Side-chain replacements in a minibinder against a thioesterase

The target is an acyl-CoA thioesterase from a Caulobacter species, or possibly one domain of it.

Target sequence: MAKPVPERLELASYFLTFETAPRFGDLDPLRHLNNAALVRIYEDARVRFLDGSGVREAWEPHCRFVVAEMAIQYLAEGGYPDPLSVGSGVLRIGRSSFTLAQGLFQNGRCIGVGDTTLVYVDTAAEAPRALPATARARLHATTMRVGFIQPAARSPDARTSETDFENA

Starting minibinder: MDNEIEIPVNEEGDILRVEIEQGKNEDFVRLIFSLNGEEEGLYEGTKKEVRELVLDFLREHFSEEEREEILEEILDFLKEYFA

In silico complex, binder last:
């Protein structure tokens, strides 16, 4: 299994961060966070991303996002009771869908990553629907926090301080 | 070098625009696809994933018959961009 690219392993690469605490019942018999608990933690952070990104406000009547796919990589064991941080940011925006990248962190270390693809569906028609322009704009504003080099019309401005978007 | 290309994609005169941005980490890229001025896709990934990112977009928007020529034009543009 290929290792995630370095940007996935840094909390600062994610647009939004959600902090939570593990529960004792989340532990397996070896006192590590179990896989089912991690799925729940990613899910909770995903719901908070939808709220914090403002994309939920752009939903049309009878339409919603549904999860079509989730892929998780387990990189290190998590523990209890130290707090967890989940970073979330958009990787892909298609016609009717987007992919959310998430990273799970504890004690400054990435212990896992997860990718979730959500599809915008018209529940009355029971079919995918194109993202509304407002939803697309909100998702575009919440992509991963990496600087991009653009072609310069003039001499490059060597601004080396990374100006990241602030966490919401 | 231009970071975008415009491609006529059918007899009706629809125009596909493909824009690429490269991250400070040279492996990370963003592709933006627009049809007739409307954004239809935004895909982020690595340089090694670029071919698959393009194919993912084209499969969603074009038939197998339409995709072959469009794919070649996009890949030729990207090869020159990364040269």
């Amino acid at each position: 299994m290929a290792k995630p690219v370095p940007e996935r392993l840094e909390l600062a690469s994610y647009f939004l961060t959600f902090e939570t605490a593990p529960r004792f019942g989340d532990l397996d018999p070896l006192r590590h966070l179990n896989n089912a608990a991690l799925v729940r933690i990613y899910e909770d952070a995903r719901v908070r991303f939808l709220d914090g990104s403002g994309v939920r406000e752009a939903w049309e009547p009878h339409c919603r996002f549904v999860v079509a796919e989730m892929a998780i990589q387990y990189l290190a064991e998590g523990g209890y009771p130290d707090p967890l941080s989940v970073g979330s940011g958009v990787l892909r925006i298609g016609r009717s869908s987007f992919t959310l990248a998430q990273g799970l962190f504890q004690n400054g270390r990435c212990i896992g990553v997860g990718d979730t693809t959500l599809v915008y569906v018209d529940t009355a028609a029971e079919a995918p629907r194109a993202l509304p322009a407002t939803a697309r704009a909100r998702l575009h504003a919440t992509t991963m926090r990496v600087g991009f080099i653009q072609p310069a019309a003039r001499s490059p401005d060597a601004r080396t301080s990374e100006t990241d978007f602030e966490n919401a | 070098m231009d970071n975008e290309i415009e491609i006529p994609v059918n007899e009706e005169g629809d125009i596909l625009r493909v824009e690429i941005e490269q991250g400070k980490n040279e492996d990370f890229v963003r592709l933006i696809f627009s049809l007739n001025g409307e954004e239809e896709g935004l895909y982020e990934g690595t340089k090694k994933e670029v071919r698959e990112l393009v194919l993912d977009f084209l499969r969603e928007h074009f038939s197998e018959e339409e995709r072959e020529e469009i794919l070649e034009e996009i890949l030729d543009f990207l090869k020159e961009y990364f040269a």

All structures and outcomes here are computed predictions, unchecked by experiment.

The first variant carries F28L, in the binder's third strand, and its predicted affinity is lower than that of the starting design. Neither settles into a reliable position on the target, so no contact explains the cost of trading an aromatic ring for a smaller aliphatic group.

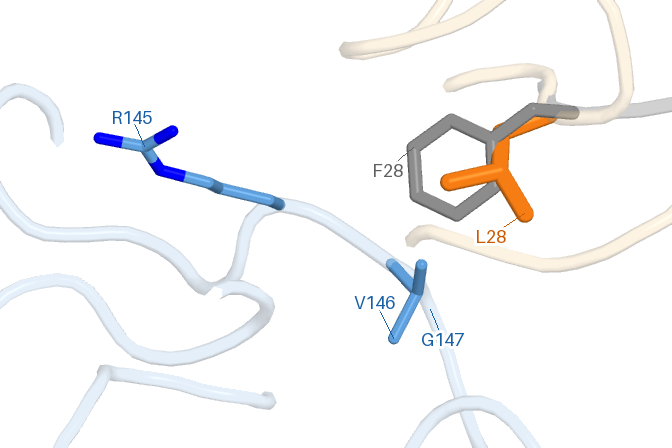
F28L near target Arg145, Val146 and Gly147, with the old binder laid onto the new pose, the old side chain gray, the new one orange and the target's residues blue. Here and below, any dashes link polar atoms that lie close in one sampled model; the text follows the consensus of the predictions, so the two can differ.

Against the starting design, the E21S/R30M/L35A/L42I variant is predicted to bind more weakly. These strand replacements remove charges and alter hydrophobic side chains, but the binder's placement remains uncertain and their effects cannot be separated.

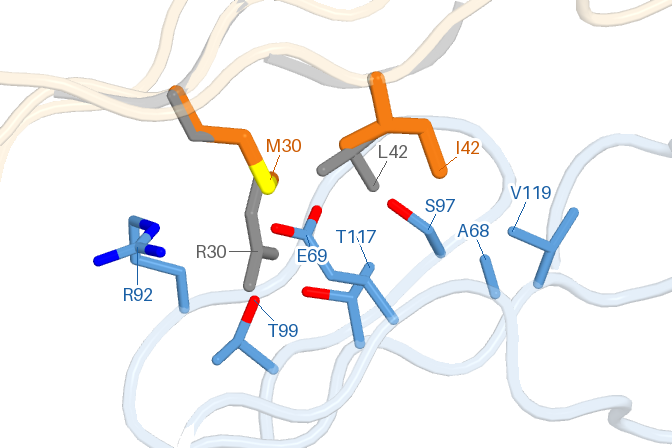
L42I and R30M near target residues including Glu69, Arg92 and Thr99, with the old binder laid onto the new pose.

The G23S variant is expected to bind the target far better. The binder now docks in a defined way, with loop residue Ser23 lying lightly against target Glu7 and Val146 through Ile149. Such faint contact hardly explains the gain; serine may instead restrict a loop that glycine leaves flexible. G23S is carried forward.

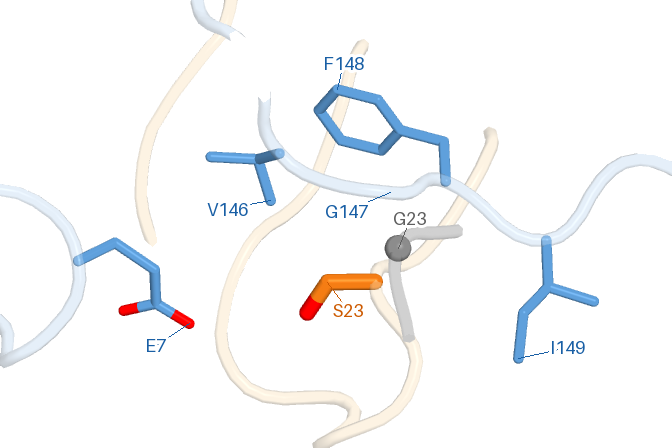
G23S beside target Glu7 and Val146 through Ile149.

For E21D/L42K/E44K/E60D, predicted affinity is greatly compromised, and the defined docking disappears. Beforehand, binder Leu42 and Glu44 in the fourth strand pair through their backbones with target Ile93 and Leu91, and Leu42 lies against target Ile93, His140 and Thr143. Binder Glu21 rests on target Phe148, while helix residue Glu60 hydrogen bonds to the backbone of target Arg95 and Ser96. Lysine plausibly suits Leu42's largely nonpolar site poorly, and the shorter aspartates may fall short of their partners, but no one replacement can be blamed.

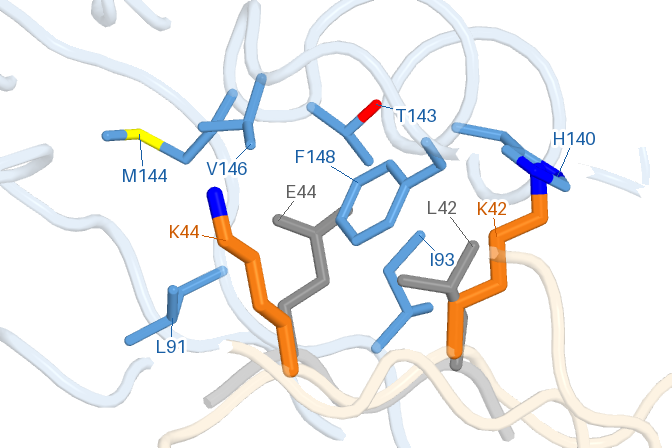
L42K and E44K near target Leu91, Ile93, His140 and Thr143, with the variant laid onto the earlier design's pose.

Compared with the best design so far, E49Y is predicted to bind far more weakly, again without a settled position. Binder loop residue Glu49 only grazes target Arg92, so direct contact explains little. Losing a negative charge near that arginine may matter.

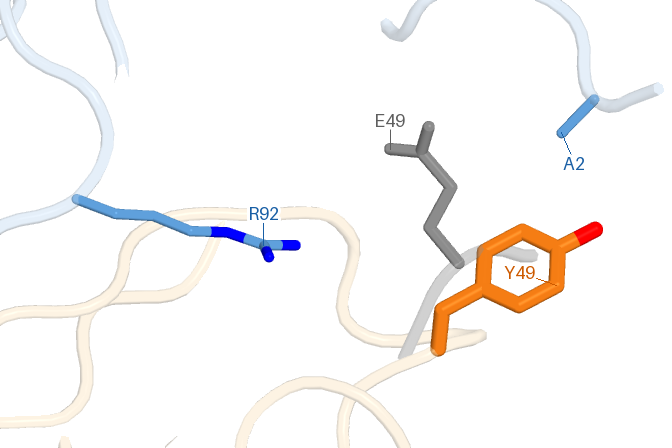
E49Y near target Ala2 and Arg92.

The N25S variant binds the target better in the model. Serine keeps the hydrogen bond that asparagine makes from this binder loop to target Glu7. Binder Ser23 and Phe28 now also lie against Glu7, and binder Asp27 meets target Val5, although binder Glu60 loses its packing on target Gly94. The smaller side chain probably lets the loop sit closer. N25S is retained.

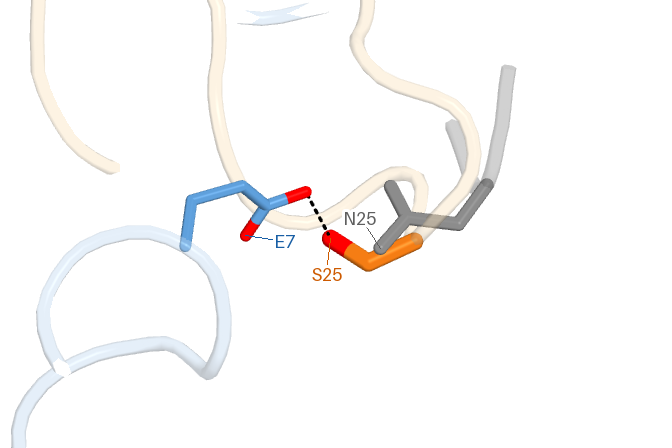
N25S beside target Glu7.

Predicted affinity for E44Y is improved. Binder position 44 keeps its backbone pairing and packing with target Leu91, while the ring extends over target Thr143, Met144 and Phe148. Tyr44 also hydrogen bonds to target Arg92 and the backbone of Met144. Binder Phe28 loses contact with Phe148, but binder Glu39 gains a salt bridge to target Arg136. An uncharged residue appears to suit this largely hydrophobic patch, and the replacement is kept.

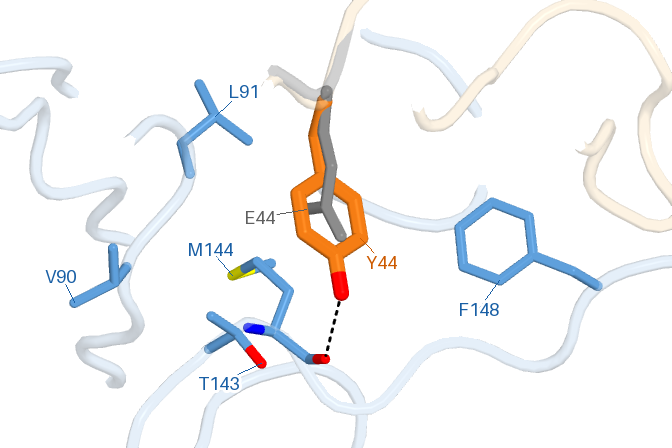
E44Y among target Leu91, Thr143, Met144 and Phe148, with the old binder laid onto the new pose.

Set against that design, Y44S is predicted to bind more tightly. The ring's contacts and the Glu39 salt bridge go, but the strand pairing stays, Ser44 adds a hydrogen bond to the backbone of target Leu91, and binder Phe28 returns to target Phe148. Bulk therefore seems unnecessary here. Both tyrosine and serine may gain by removing glutamate's charge, with serine also leaving room for Phe28. Ser44 goes forward.

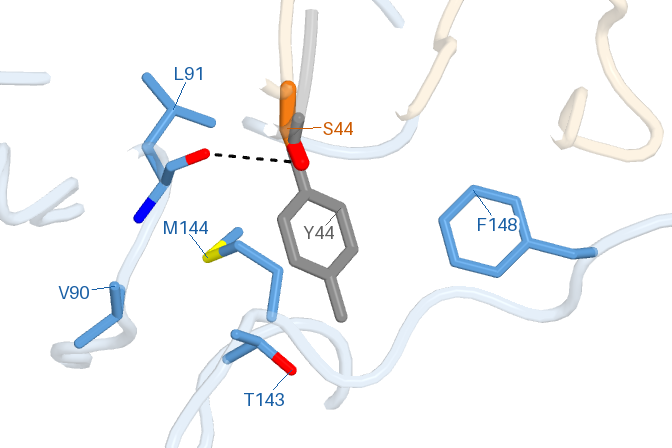
Y44S near target Leu91, Thr143, Met144 and Phe148.

The S23G/S25N/S44T/D56E variant is expected to bind the target less well. Gly23 lacks the hydrogen bond that Ser23 now makes to target Glu7. Asn25 still bonds to Glu7, Thr44 reproduces serine's contacts, and helix residue Glu56 merely brushes target Arg92. Binder Asp27 and Thr46 lose their packing on target Val5, and binder Phe28 loses target Leu91. Undoing the earlier loop gains is a likely cause, though it is not isolated.

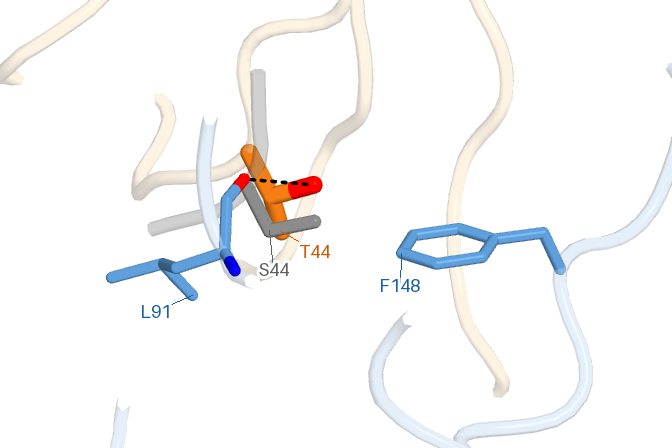
S44T beside target Leu91 and Phe148.

With D27W, computed affinity is reduced. Tryptophan in this binder loop rests on target Val5, as aspartate does, but neighbouring Phe28 loses its own contact with Val5. The large ring seems to displace useful packing without reaching a new partner.

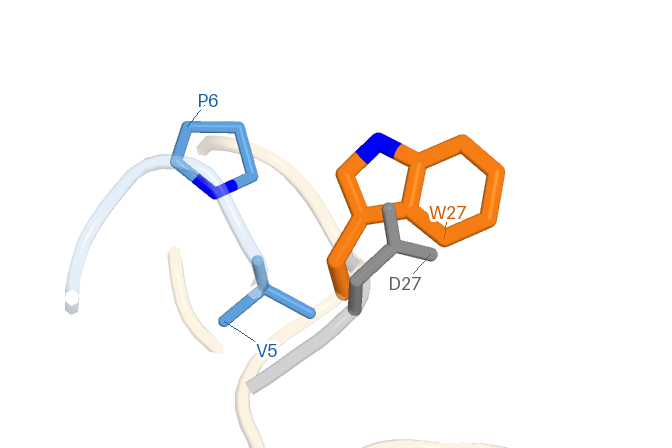
D27W beside target Val5 and Pro6.

The E26K variant and the best design so far are predicted to bind about equally. Neither side chain at this binder loop position makes lasting contact with the target, which may be why charge reversal is tolerated. Glu26 stays.

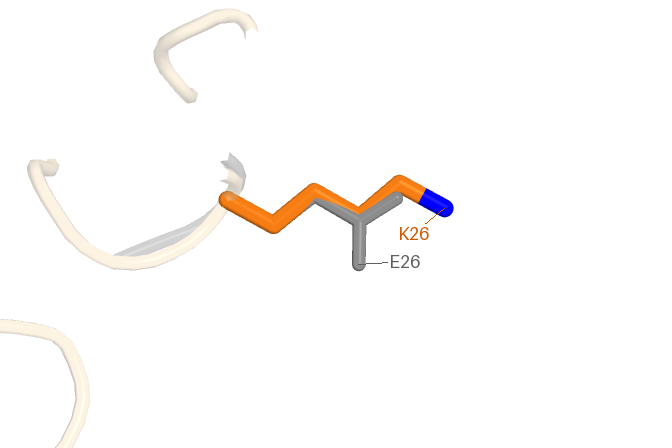
E26K, with no target residue close enough to be drawn.

The E21F/Q22L/T46A/V54T variant binds the target better, according to the prediction. In the binder's second strand, Phe21 takes over glutamate's place on target Phe148, and Leu22 preserves the backbone bond to target Ile149. Ala46 has less contact with target Val5 than threonine does, and position 54 in the helix remains away from the interface. Binder Asp27 gains target Pro6, while binder Glu49 loses a salt bridge it had formed with target Arg92. Aromatic packing at position 21 is an attractive explanation, but the credit belongs to the whole set, which is carried forward.

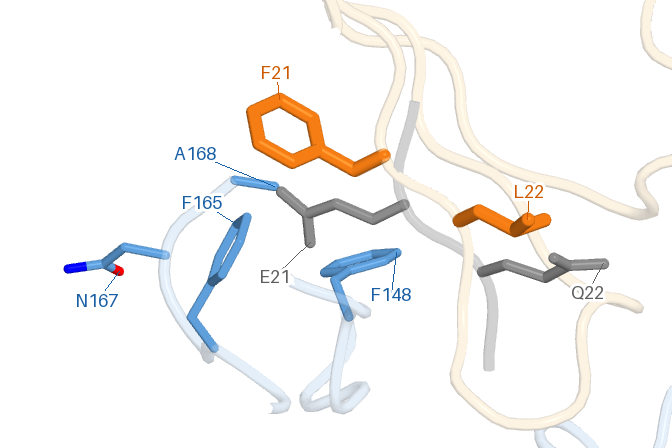
Q22L and E21F with target Phe148, Phe165, Asn167 and Ala168.

Predicted affinity for L22I is essentially unaltered. Isoleucine keeps the backbone bond to target Ile149 and adds packing against it, and binder Glu49 regains its salt bridge. These additions bring no clear benefit, suggesting that the backbone matters most here. Leu22 stays.

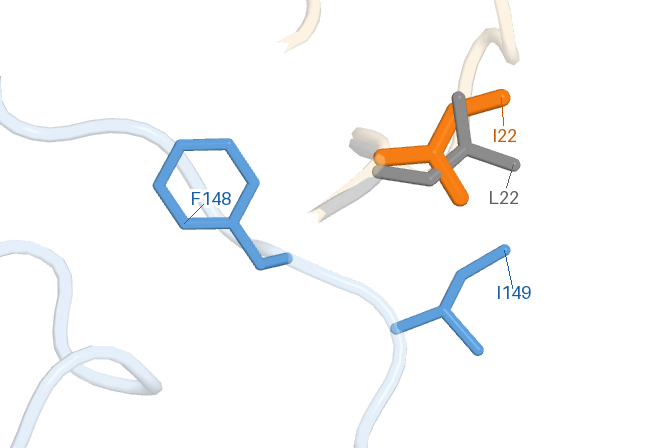
L22I beside target Phe148 and Ile149.

Relative to the best design so far, E39N is predicted to bind about as tightly. Asparagine in the binder's fourth strand keeps glutamate's hydrogen bond to target His140, although binder Glu40 loses its backbone bond to target Arg136. A neutral polar group apparently suffices, but the replacement is not adopted.

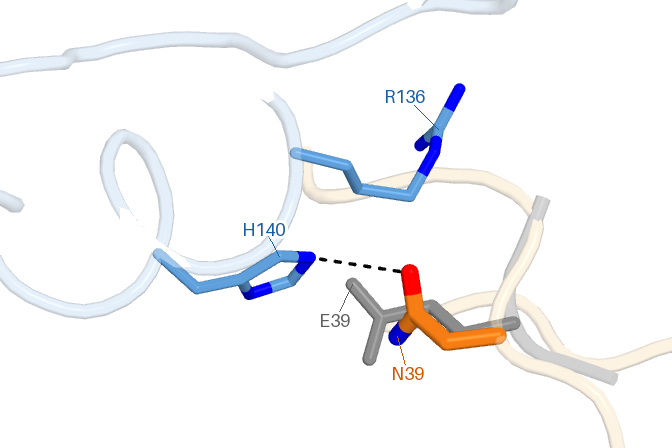
E39N near target Arg136 and His140.

The F21Y/F28S/E39D/E49Y variant is expected to bind the target far worse, and the binder shifts. Phe28 had spanned target Val5, Glu7, Leu91, Val146 and Phe148; Ser28 only bonds to Glu7 and touches Phe148. Binder Lys24, Arg30 and Glu40 lose their hydrogen bonds to the target. New contacts from Tyr21 to target Ile149, and from Asp39 to target Arg136, do not compensate. Removing the Phe28 ring probably contributes, but so may E49Y, which is predicted to be harmful alone in an earlier design.

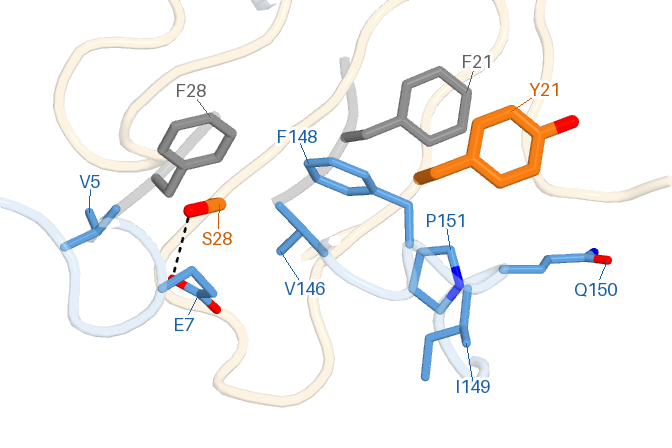
F28S and F21Y among target Val5, Glu7, Val146, Phe148 and Ile149.

The best design overall carries E21F/Q22L/G23S/N25S/E44S/T46A/V54T. It has a well-defined modelled interface and is predicted to bind far better than the start.

Final minibinder: MDNEIEIPVNEEGDILRVEIFLSKSEDFVRLIFSLNGEEEGLYSGAKKEVRELTLDFLREHFSEEEREEILEEILDFLKEYFA

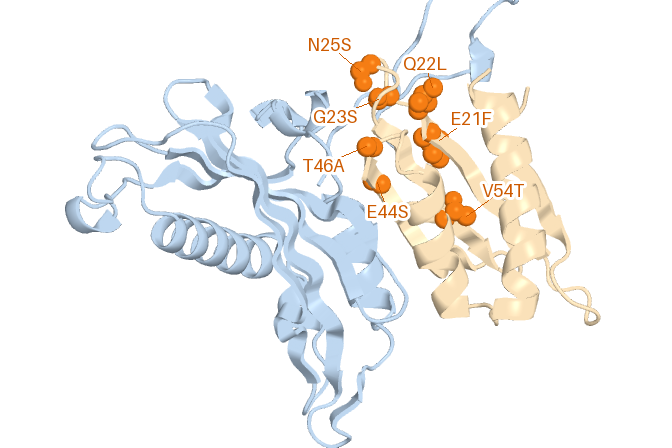
The final complex, with the target pale blue, the binder pale orange and the side chains that differ from the start as orange spheres.

For this target, the predictions favor backbone pairing at two sites: binder positions 42 and 44 with target Ile93 and Leu91, and binder positions 22 and 24 with target Ile149 and Gly147. They favor hydrophobic packing from binder Phe28 across target Val5, Leu91, Val146 and Phe148, supported by Phe21 on Phe148 and Leu42 on Ile93. Small hydroxyl side chains suit binder positions 23 and 25, facing target Glu7, and position 44, beside target Leu91. Binder position 39 accepts glutamate or asparagine opposite target His140, and position 26 tolerates either charge.

The predictions argue against glycine at binder position 23, tryptophan at 27, tyrosine at 49 and shrinking Phe28. Lysines at 42 and 44 also warrant caution, although they appear only alongside other replacements.